Engineer: The target is a sensor histidine kinase from Flavobacteriaceae, possibly just one domain of it: MEIVFFRILQEFFSNTIKHAKANYLDIVVNYKSDGIFITAKDNGQGFDTEKDNNFTGIGLTNIKRRAELVNADVTIFSKRGQGTKLTITYKY

The starting binder is a nanobody: QVQLQESGGGLVQAGGSLRLSCAASGSISKDYIYTWYRQAPGKQREWVATMMSGGRRAYASSVEGRFTLSRDNAKNTVYLQMNSLKPEDTAVYYCNLLQALSAYWGQGTQVTVSS

Predicted starting complex, target first:
């Protein structure tokens, strides 16, 4: 399970952070009584999830597929000019 | 448990170079994320650079082209080579390691760049 979350962060890093021209990156892991919550956020260029999917589509598909293998939920929020935020939620 | 120790900070003139070290003790996973952050007085912590196992590296746009990450596997040490330093690079530099979903922090090393 931990390796799957690491691979998700690795894929996020490759697809969004490396190309984002960011000056901010924060990765936080919270262990709570009801689950594990992971957030990765940058302040880079961002992308439009509806229009830019071809540029990052395979990477995003891999992230969602990896999360399904361990029954975790992944959300990705990004807008041009606002950066990108990845959230992984795994409930016990 | 893992402990991190930063070193290599100091005072340098603008245009100069420093190499920071982040030495890790304890059991280090083959899957890791090392991140350098910096914080100047009165400012928020700023991301500097990230190295993942597997060779992936990324740099903040403010340091790209000037700073280079490397790792010595035998010593479990990550280096930040800082070239062409500017006064705005003045800060305490912190090393962070994420492995097995646990985060570890060093105590920081001061870098001061004089004009």
């Amino acid at each position: 399970m931990e390796i799957v979350f690491f691979r998700i962060l690795q894929e996020f890093f490759s697809n969004t952070i490396k190309h984002a021209k960011a000056n901010y990156l924060d990765i936080v892991v919270n262990y709570k009584s009801d689950g594990i919550f992971i957030t990765a956020k940058d302040n880079g260029q961002g992308f439009d999830t509806e229009k830019d999917n071809n540029f990052t589509g395979i990477g995003l598909t891999n992230i969602k597929r990896r999360a399904e293998l361990v029954n975790a939920d992944v959300t990705i929020f990004s807008k041009r000019g606002q950066g990108t935020k990845l959230t992984i939620t795994y409930k016990y | 448990q893992v402990q991190l120790q930063e070193s290599g900070g100091g005072l340098v003139q603008a245009g100069g170079s420093l190499r920071l070290s982040c030495a890790a003790s304890g059991s280090i996973s083959k899957d890791y994320i090392y991140t350098w952050y910096r914080q100047a007085p009165g400012k928020q912590r700023e991301w500097v650079a990230t190295m993942m196992s597997g060779g992936r590296r990324a740099y903040a746009s403010s340091v790209e082209g000037r700073f280079t990450l490397s790792r010595d596997n035998a010593k479990n040490t990550v280096y930040l080579q800082m070239n062409s330093l500017k006064p705005e690079d003045t800060a305490v530099y912190y090393c962070n390691l994420l492995q097995a979903l646990s985060a570890y922090w060093g105590q920081g090393t001061q870098v001061t760049v004089s004009s």

Where does it sit?

Analyst: Across a target helix bearing Phe6, Leu9, Gln10, Phe13 and Ile17, and strands bearing Leu25, Ile27, Val29, Tyr31 and Ile38. All structures and outcomes here are computed, not measured. Numbering is sequential along each chain, with no antibody scheme.

Engineer: The first mutant has phenylalanine in place of Tyr32, glycine in place of Ile33, and isoleucine in place of both Ala58 and Leu101. What happens?

Analyst: Binder Tyr32 grazes target Phe6, Ile33 meets Phe6 and Leu9, Ala58 meets Phe13, and Leu101 nestles among Glu2, Phe5, Val29, Tyr31 and Ile38. The set is predicted to weaken binding greatly. No reliable pose emerges; glycine may remove needed hydrophobic packing.

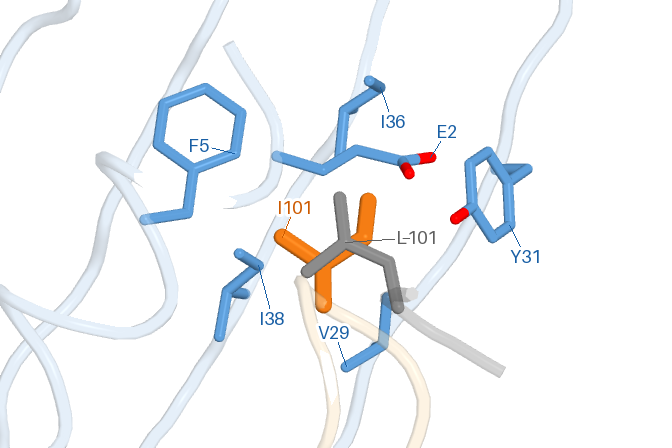
Isoleucine (orange) in place of Leu101 (gray), with target Phe5, Tyr31 and Ile38 in blue. Only one of the repeated predictions is pictured each time, with dashes for its possible hydrogen bonds; the text follows the consensus of the predictions, so the two can differ.

Engineer: What about glutamine in place of Arg57, histidine in place of Tyr59 and valine in place of Leu98?

Analyst: The first two only brush the target, while Leu98, in CDR3, rests on target Val29. These mutations are predicted to be very harmful. The binder cannot be placed confidently; perhaps valine falls short of the strand.

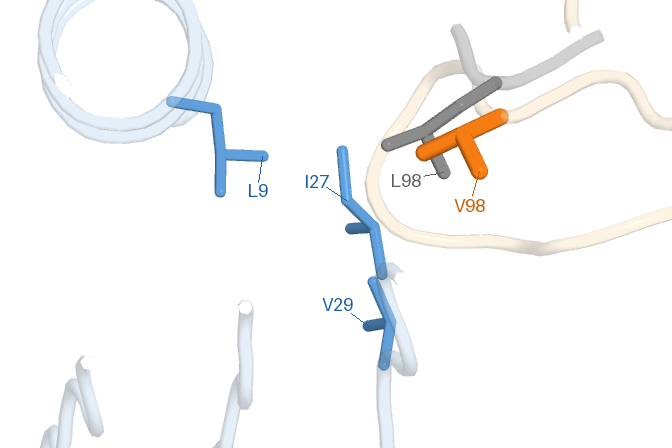
Valine in place of Leu98, near target Leu9, Ile27 and Val29.

Engineer: And arginine in place of Tyr32, aspartate in place of Ile33 and phenylalanine in place of Leu98?

Analyst: Between them, the originals touch target Phe6, Leu9 and Val29. Binding is predicted to weaken sharply, with no dependable pose. Burying aspartate against hydrophobic residues is a plausible cost.

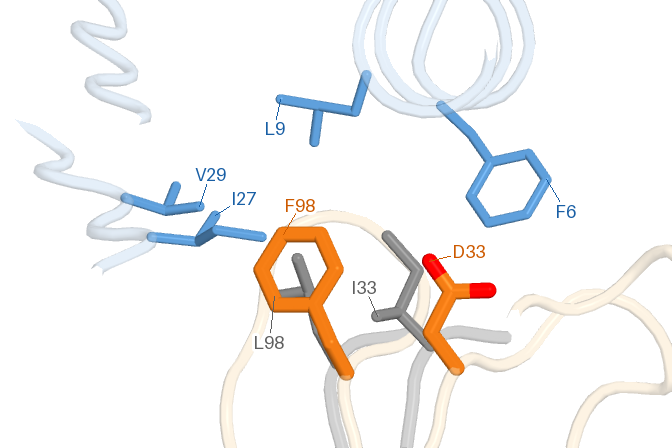
Phenylalanine in place of Leu98 and aspartate in place of Ile33, overlaid on the parent's pose near target Phe6 and Val29.

Engineer: Valine in place of Ile28, leucine in place of Asp31, phenylalanine in place of Ile33 and arginine in place of Ser102?

Analyst: In CDR1, Asp31 touches target Ile3 and Phe6 and forms a salt bridge with Arg7, while Ile33 meets Phe6 and Leu9. The others lack steady contacts. This is predicted to strengthen binding, and the mutant becomes the parent. Leu31 keeps only Phe6, but Phe33 adds target Gln10, Phe13 and Ile27, and binder Lys30 no longer sits near the like-charged Arg7. The ring's wider reach probably helps, though no mutation is isolated.

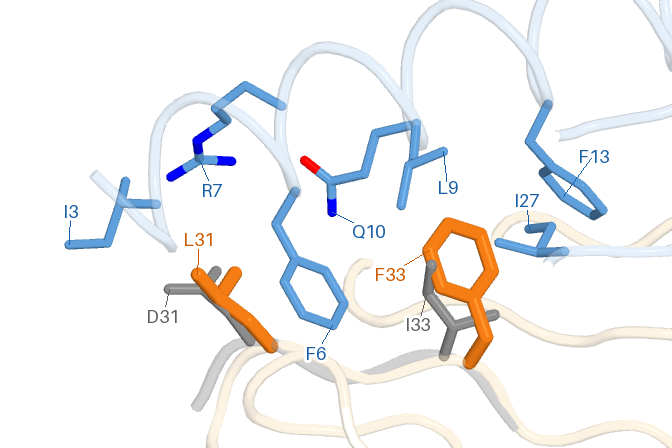
Phenylalanine in place of Ile33 and leucine in place of Asp31, near target Phe6, Arg7 and Phe13.

Engineer: In CDR2, tyrosine in place of both Thr50 and Arg56, with threonine in place of Arg57?

Analyst: Thr50 contacts target Phe13, Arg56 hydrogen-bonds to Ser14, and Arg57 skims the helix. The combination is predicted to be harmful. Tyr50 reaches target Ile17 and Phe13's backbone, but the Ser14 bond goes and binder Phe33 loses Leu9 and Gln10, suggesting that extra bulk displaces existing packing.

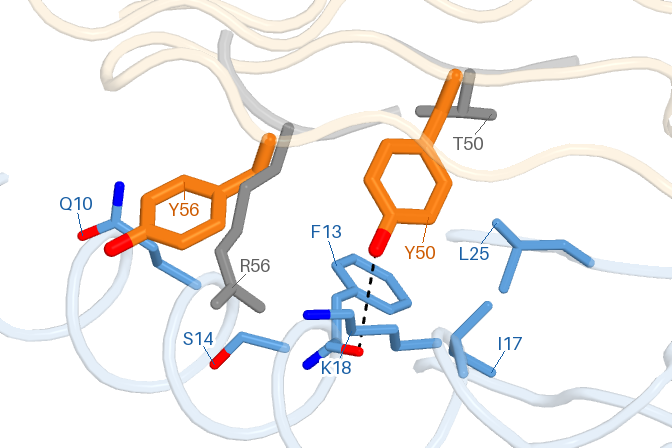
Tyrosine in place of Thr50 and Arg56, near target Phe13, Ser14 and Ile17.

Engineer: Leucine in place of Thr50, valine in place of both Leu98 and Ala100, and glutamine in place of Leu101?

Analyst: Thr50 meets target Phe13, Leu98 meets Ile27, Ala100 makes glancing contacts, and Leu101 fills the pocket around Phe5 and Ile38. Predicted binding weakens drastically, leaving no trustworthy pose. Polar glutamine may suit that greasy pocket poorly.

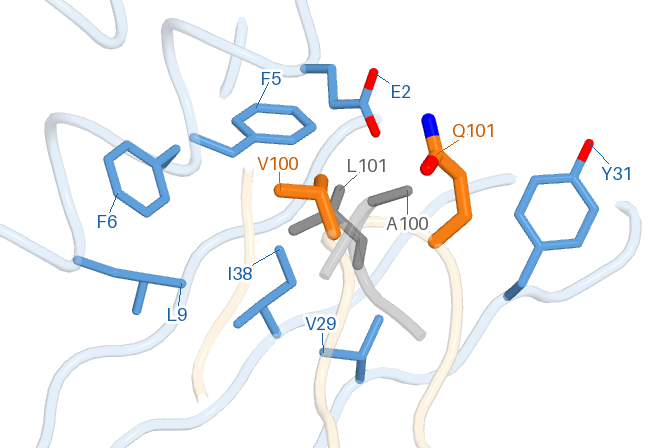
Glutamine in place of Leu101 and valine in place of Ala100, near target Phe5 and Tyr31.

Engineer: Asparagine in place of Tyr32, leucine in place of Met52 and glycine in place of Ala100?

Analyst: Met52 lies against target Gln10 and Phe13; the others touch lightly. This mutant is predicted to bind more weakly. Leu52 keeps only Phe13, and Gly100's backbone bonds to target Tyr31, which may not repay the lost packing.

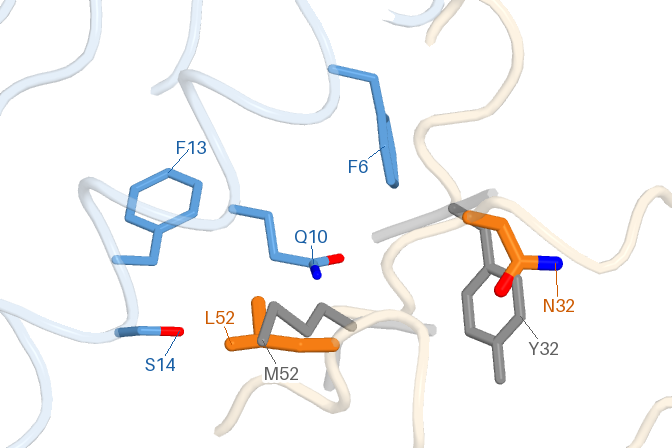
Leucine in place of Met52 and asparagine in place of Tyr32, near target Phe6, Gln10 and Phe13.

Engineer: Tryptophan in place of Arg56, arginine in place of Leu98 and serine in place of Leu101?

Analyst: Arg56 bonds to target Ser14, and the leucines cover Ile27 and the Phe5 pocket. The changes are predicted to be severely harmful. The pose is uncertain, but charged and polar side chains probably mismatch those hydrophobic surfaces.

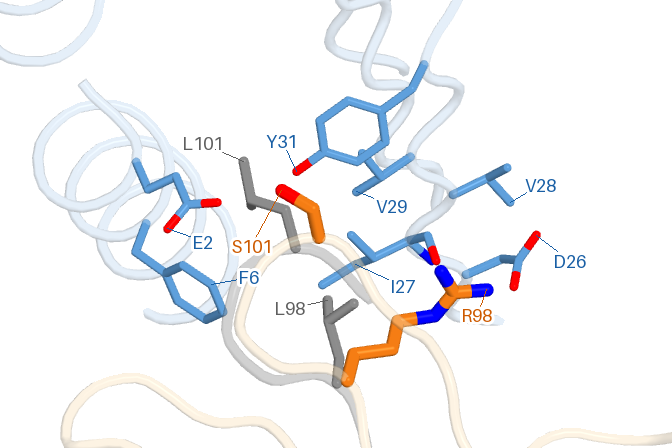
Serine in place of Leu101 and arginine in place of Leu98, overlaid on the parent's pose near target Ile27 and Tyr31.

Engineer: Tyrosine in place of Phe33, arginine in place of Tyr59, and leucine in place of both Arg57 and Ala100?

Analyst: Phe33 bridges the target helix and Ile27; the rest are peripheral. Together the mutations are predicted to weaken binding. Tyr33 hydrogen-bonds to the helix backbone but loses target Phe13 and Ile27, so accommodating its hydroxyl may shift the ring.

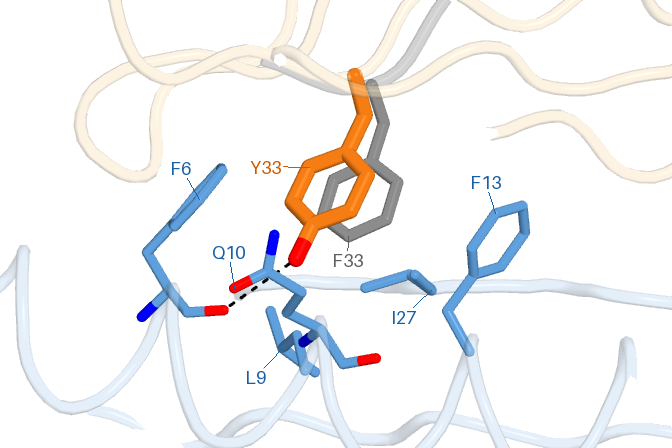
Tyrosine in place of Phe33, near target Phe6, Gln10 and Phe13.

Engineer: Phenylalanine in place of both Leu31 and Leu101, leucine in place of Phe33 and tryptophan in place of Arg56?

Analyst: Leu31 touches target Phe6, Leu101 the Phe5 pocket, Phe33 the helix and Ile27, and Arg56 meets Ser14. The predicted effect is harmful. Leu33 retains only target Phe13 and Ile27, Trp56 trades Ser14 for Gln10, and Phe101 leaves Val29 and Ile38 for Met1 and Ile36, perhaps too bulky to seat like leucine.

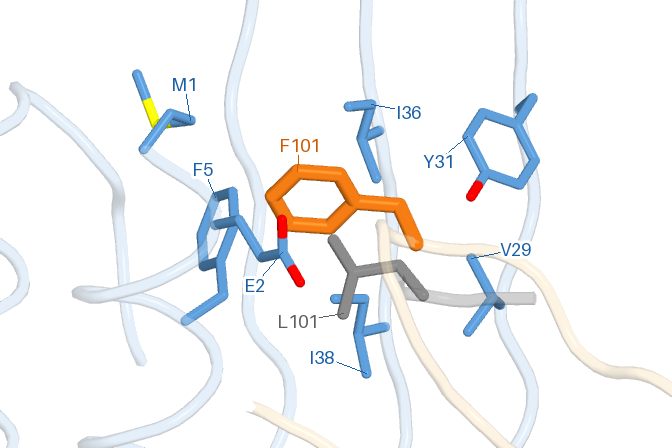
Phenylalanine in place of Leu101, near target Met1, Phe5, Ile36 and Ile38.

Engineer: Serine in place of Lys30, isoleucine in place of Phe33, and leucine in place of both Met52 and Ala100?

Analyst: Phe33 and Met52 share target Gln10 and Phe13; the others touch little or nothing. Binding is predicted to weaken. Ile33 holds only target Phe6 and Leu52 only Phe13, so thinner helix coverage is the likely cause.

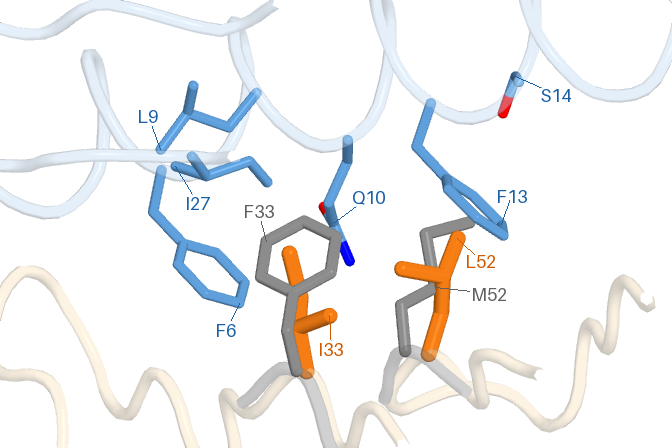
Isoleucine in place of Phe33 and leucine in place of Met52, near target Phe6 and Phe13.

Engineer: Leucine in place of both Met52 and Arg56, threonine in place of Arg57 and phenylalanine in place of Leu98?

Analyst: The CDR2 residues line the target helix around Phe13, and Leu98 meets Ile27. This set is predicted to be harmless, leaving binding about the same, so the parent stays. Leu56 spans target Phe13, Ser14 and Lys18, and Phe98 adds Leu9 and Val29. Lost hydrogen bonds to Ser14 and Gln10 may offset those gains.

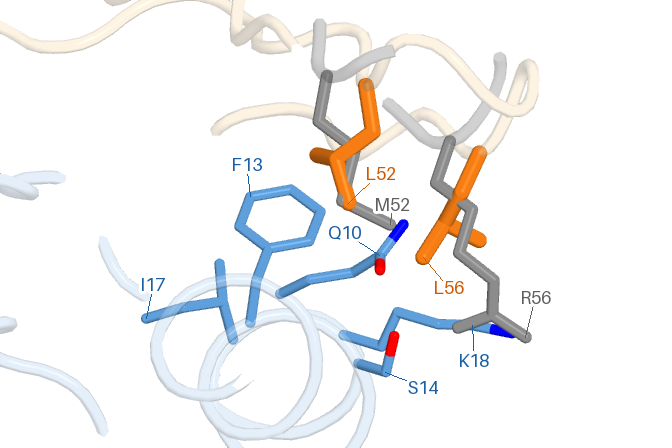
Leucine in place of Arg56 and Met52, near target Phe13, Ser14 and Lys18.

Engineer: Phenylalanine in place of both Leu31 and Leu101, asparagine in place of Thr50 and valine in place of Arg57?

Analyst: Leu31 rests on target Phe6, Thr50 on Phe13 and Leu101 in the Phe5 pocket, while Arg57 skims the helix. A large loss of binding is predicted, with no settled pose. Phe101 may crowd its pocket, and asparagine may suit Phe13 poorly.

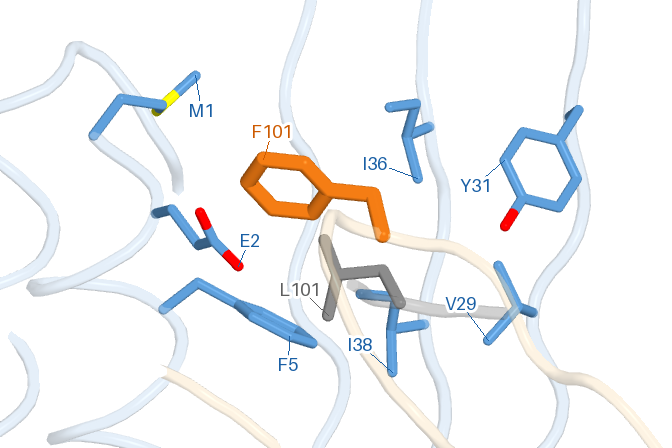
Phenylalanine in place of Leu101, near target Phe5, Val29 and Ile38.

Engineer: Asparagine in place of Tyr32, tryptophan in place of Tyr34, glycine in place of Ala58 and phenylalanine in place of Leu98?

Analyst: Tyr32 grazes target Phe6, Tyr34 has no steady partner, Ala58 meets Phe13 and Ile17, and Leu98 meets Ile27. The mutations are predicted to be helpful, and all carry forward. Gly58 gives up packing, but Phe98 spans target Phe6, Leu9, Ile27 and Val29. It plausibly fills the groove between helix and strand, though its companions may matter too.

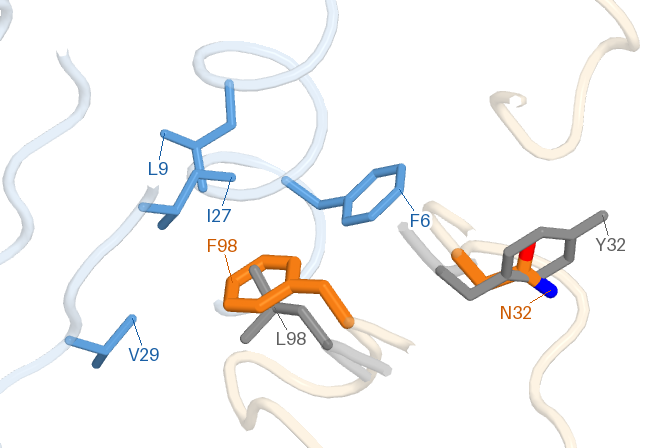
Phenylalanine in place of Leu98 and asparagine in place of Tyr32, near target Phe6, Leu9, Ile27 and Val29.

Engineer: Leucine in place of both Met52 and Arg56, with alanine in place of Ser53?

Analyst: Met52 covers target Gln10, Phe13 and Ser14, Arg56 meets Ser14 and Ile17, and Ser53 brushes Phe6. The trio is predicted to strengthen binding, giving a new parent. Leu52 adds target Ile17, Leu56 adds Lys18, and Ala53 rests against Phe6 while its backbone bonds to Gln10. More continuous nonpolar cover along the helix probably helps.

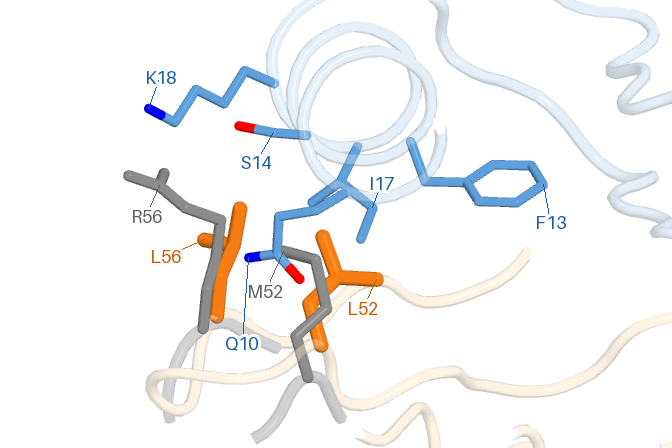
Leucine in place of Met52 and Arg56, near target Phe13, Ile17 and Lys18.

Engineer: Threonine in place of Leu52, phenylalanine in place of Arg57, tyrosine in place of Gly58 and alanine in place of Arg102?

Analyst: Leu52 stretches from target Gln10 to Ile17; the others make only glancing contact. These changes are predicted to be harmful. Tyr58 reaches target Phe13, Ile17 and Lys18, but Thr52 keeps only Phe13, and binder Leu56 loses Ser14 and Ile17. Threonine may be too short, and tyrosine may displace Leu56.

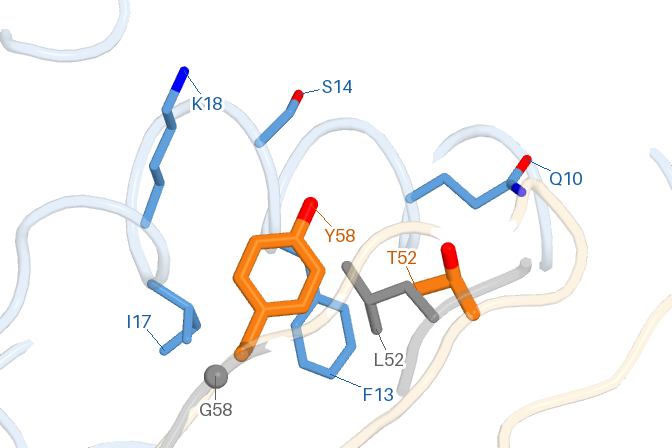
Threonine in place of Leu52 and tyrosine in place of Gly58, near target Phe13, Ile17 and Lys18.

Engineer: Serine in place of Asn32, valine in place of Ala53, glutamate in place of Tyr59 and tryptophan in place of Phe98?

Analyst: Phe98 occupies the groove, Ala53 meets target Phe6 and Gln10, and the others hardly touch. Predicted binding weakens. Trp98 and Val53 keep the same partners, and binder Leu101 loses target Ile38, possibly nudged by the larger ring. The contacts give no clearer explanation.

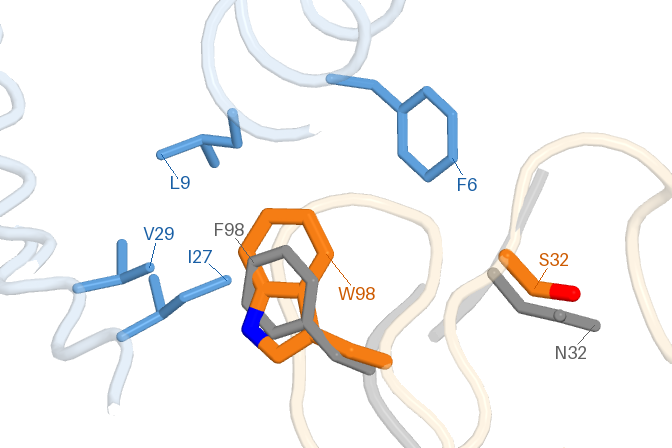
Tryptophan in place of Phe98 and serine in place of Asn32, near target Phe6, Leu9 and Ile27.

Engineer: Methionine in place of Leu31, asparagine in place of Leu52, arginine in place of Phe98 and glycine in place of Leu101?

Analyst: Leu31 and Leu52 line the target helix, Phe98 fills the groove, and Leu101 the Phe5 pocket. The set is predicted to weaken binding severely, and no convincing pose remains. Stripping several hydrophobic anchors at once is the likely reason.

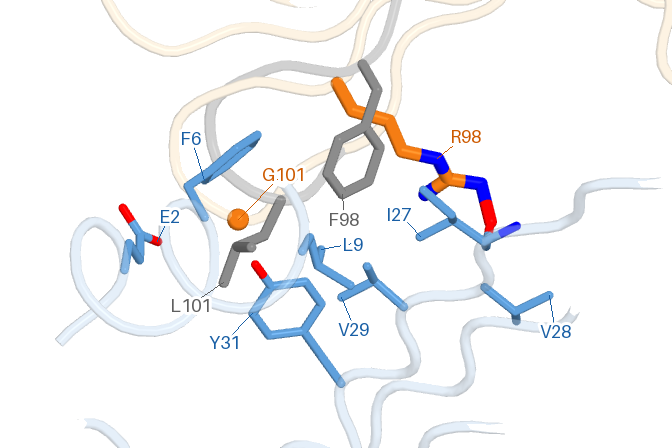
Arginine in place of Phe98 and glycine in place of Leu101, near target Phe6, Ile27 and Tyr31.

Engineer: Tyrosine in place of Leu31, phenylalanine in place of Leu52, glutamine in place of Tyr59 and histidine in place of Arg102?

Analyst: Leu31 touches target Ile3 and Phe6, Leu52 spans Gln10 to Ile17, and the others are peripheral. This combination is predicted to be harmful. Binder Tyr31 adds target Glu2, and His102 engages target Tyr31. Phe52 shifts toward target Phe6 and Leu9, while binder Phe33 loses Phe6, Gln10 and Phe13, suggesting that the two rings compete for space.

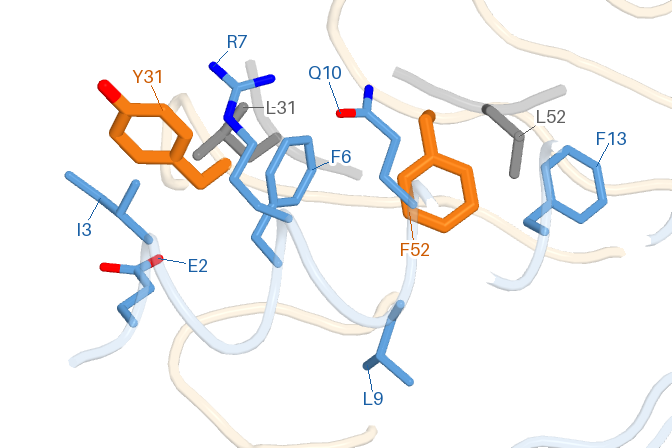
Phenylalanine in place of Leu52 and tyrosine in place of Leu31, near target Ile3, Phe6 and Phe13.

Engineer: Which design comes out best?

Analyst: The current parent, predicted to bind far more strongly than the start, in a confidently modelled pose. It carries Val28, Leu31, Asn32, Phe33, Trp34, Leu52, Ala53, Leu56, Gly58, Phe98 and Arg102: QVQLQESGGGLVQAGGSLRLSCAASGSVSKLNFWTWYRQAPGKQREWVATMLAGGLRGYASSVEGRFTLSRDNAKNTVYLQMNSLKPEDTAVYYCNLFQALRAYWGQGTQVTVSS

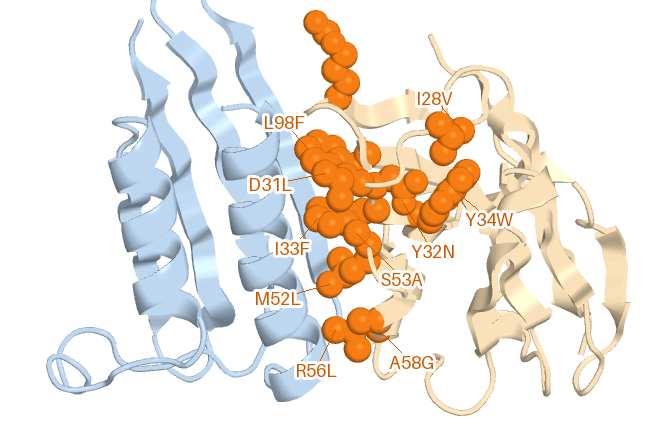
The final complex, with the target pale blue, the binder pale orange and side chains that differ from the start as orange spheres.

Engineer: So what does this target want from a binder?

Analyst: The predictions favor closely fitted hydrophobic side chains. Binder Phe33 and Phe98 bridge helix and strand, Leu101 fills the pocket at target Phe5, and Leu31, Leu52, Ala53 and Leu56 cover the helix. In the framework, never varied here, Tyr37 bonds to target Leu25's backbone, Arg45 pairs with Asp26, and Trp47 lies along Ala22 to Leu25.

They disfavor charged, polar or very small residues at binder positions 33, 98 and 101, and short polar ones at 52. Extra bulk, such as tyrosine at 50 or 58, phenylalanine at 52 or 101, or tryptophan at 98, also accompanies weaker predicted binding. Since the mutations come in groups, each preference is an inference, but the predictions favor new packing that leaves neighboring anchors seated.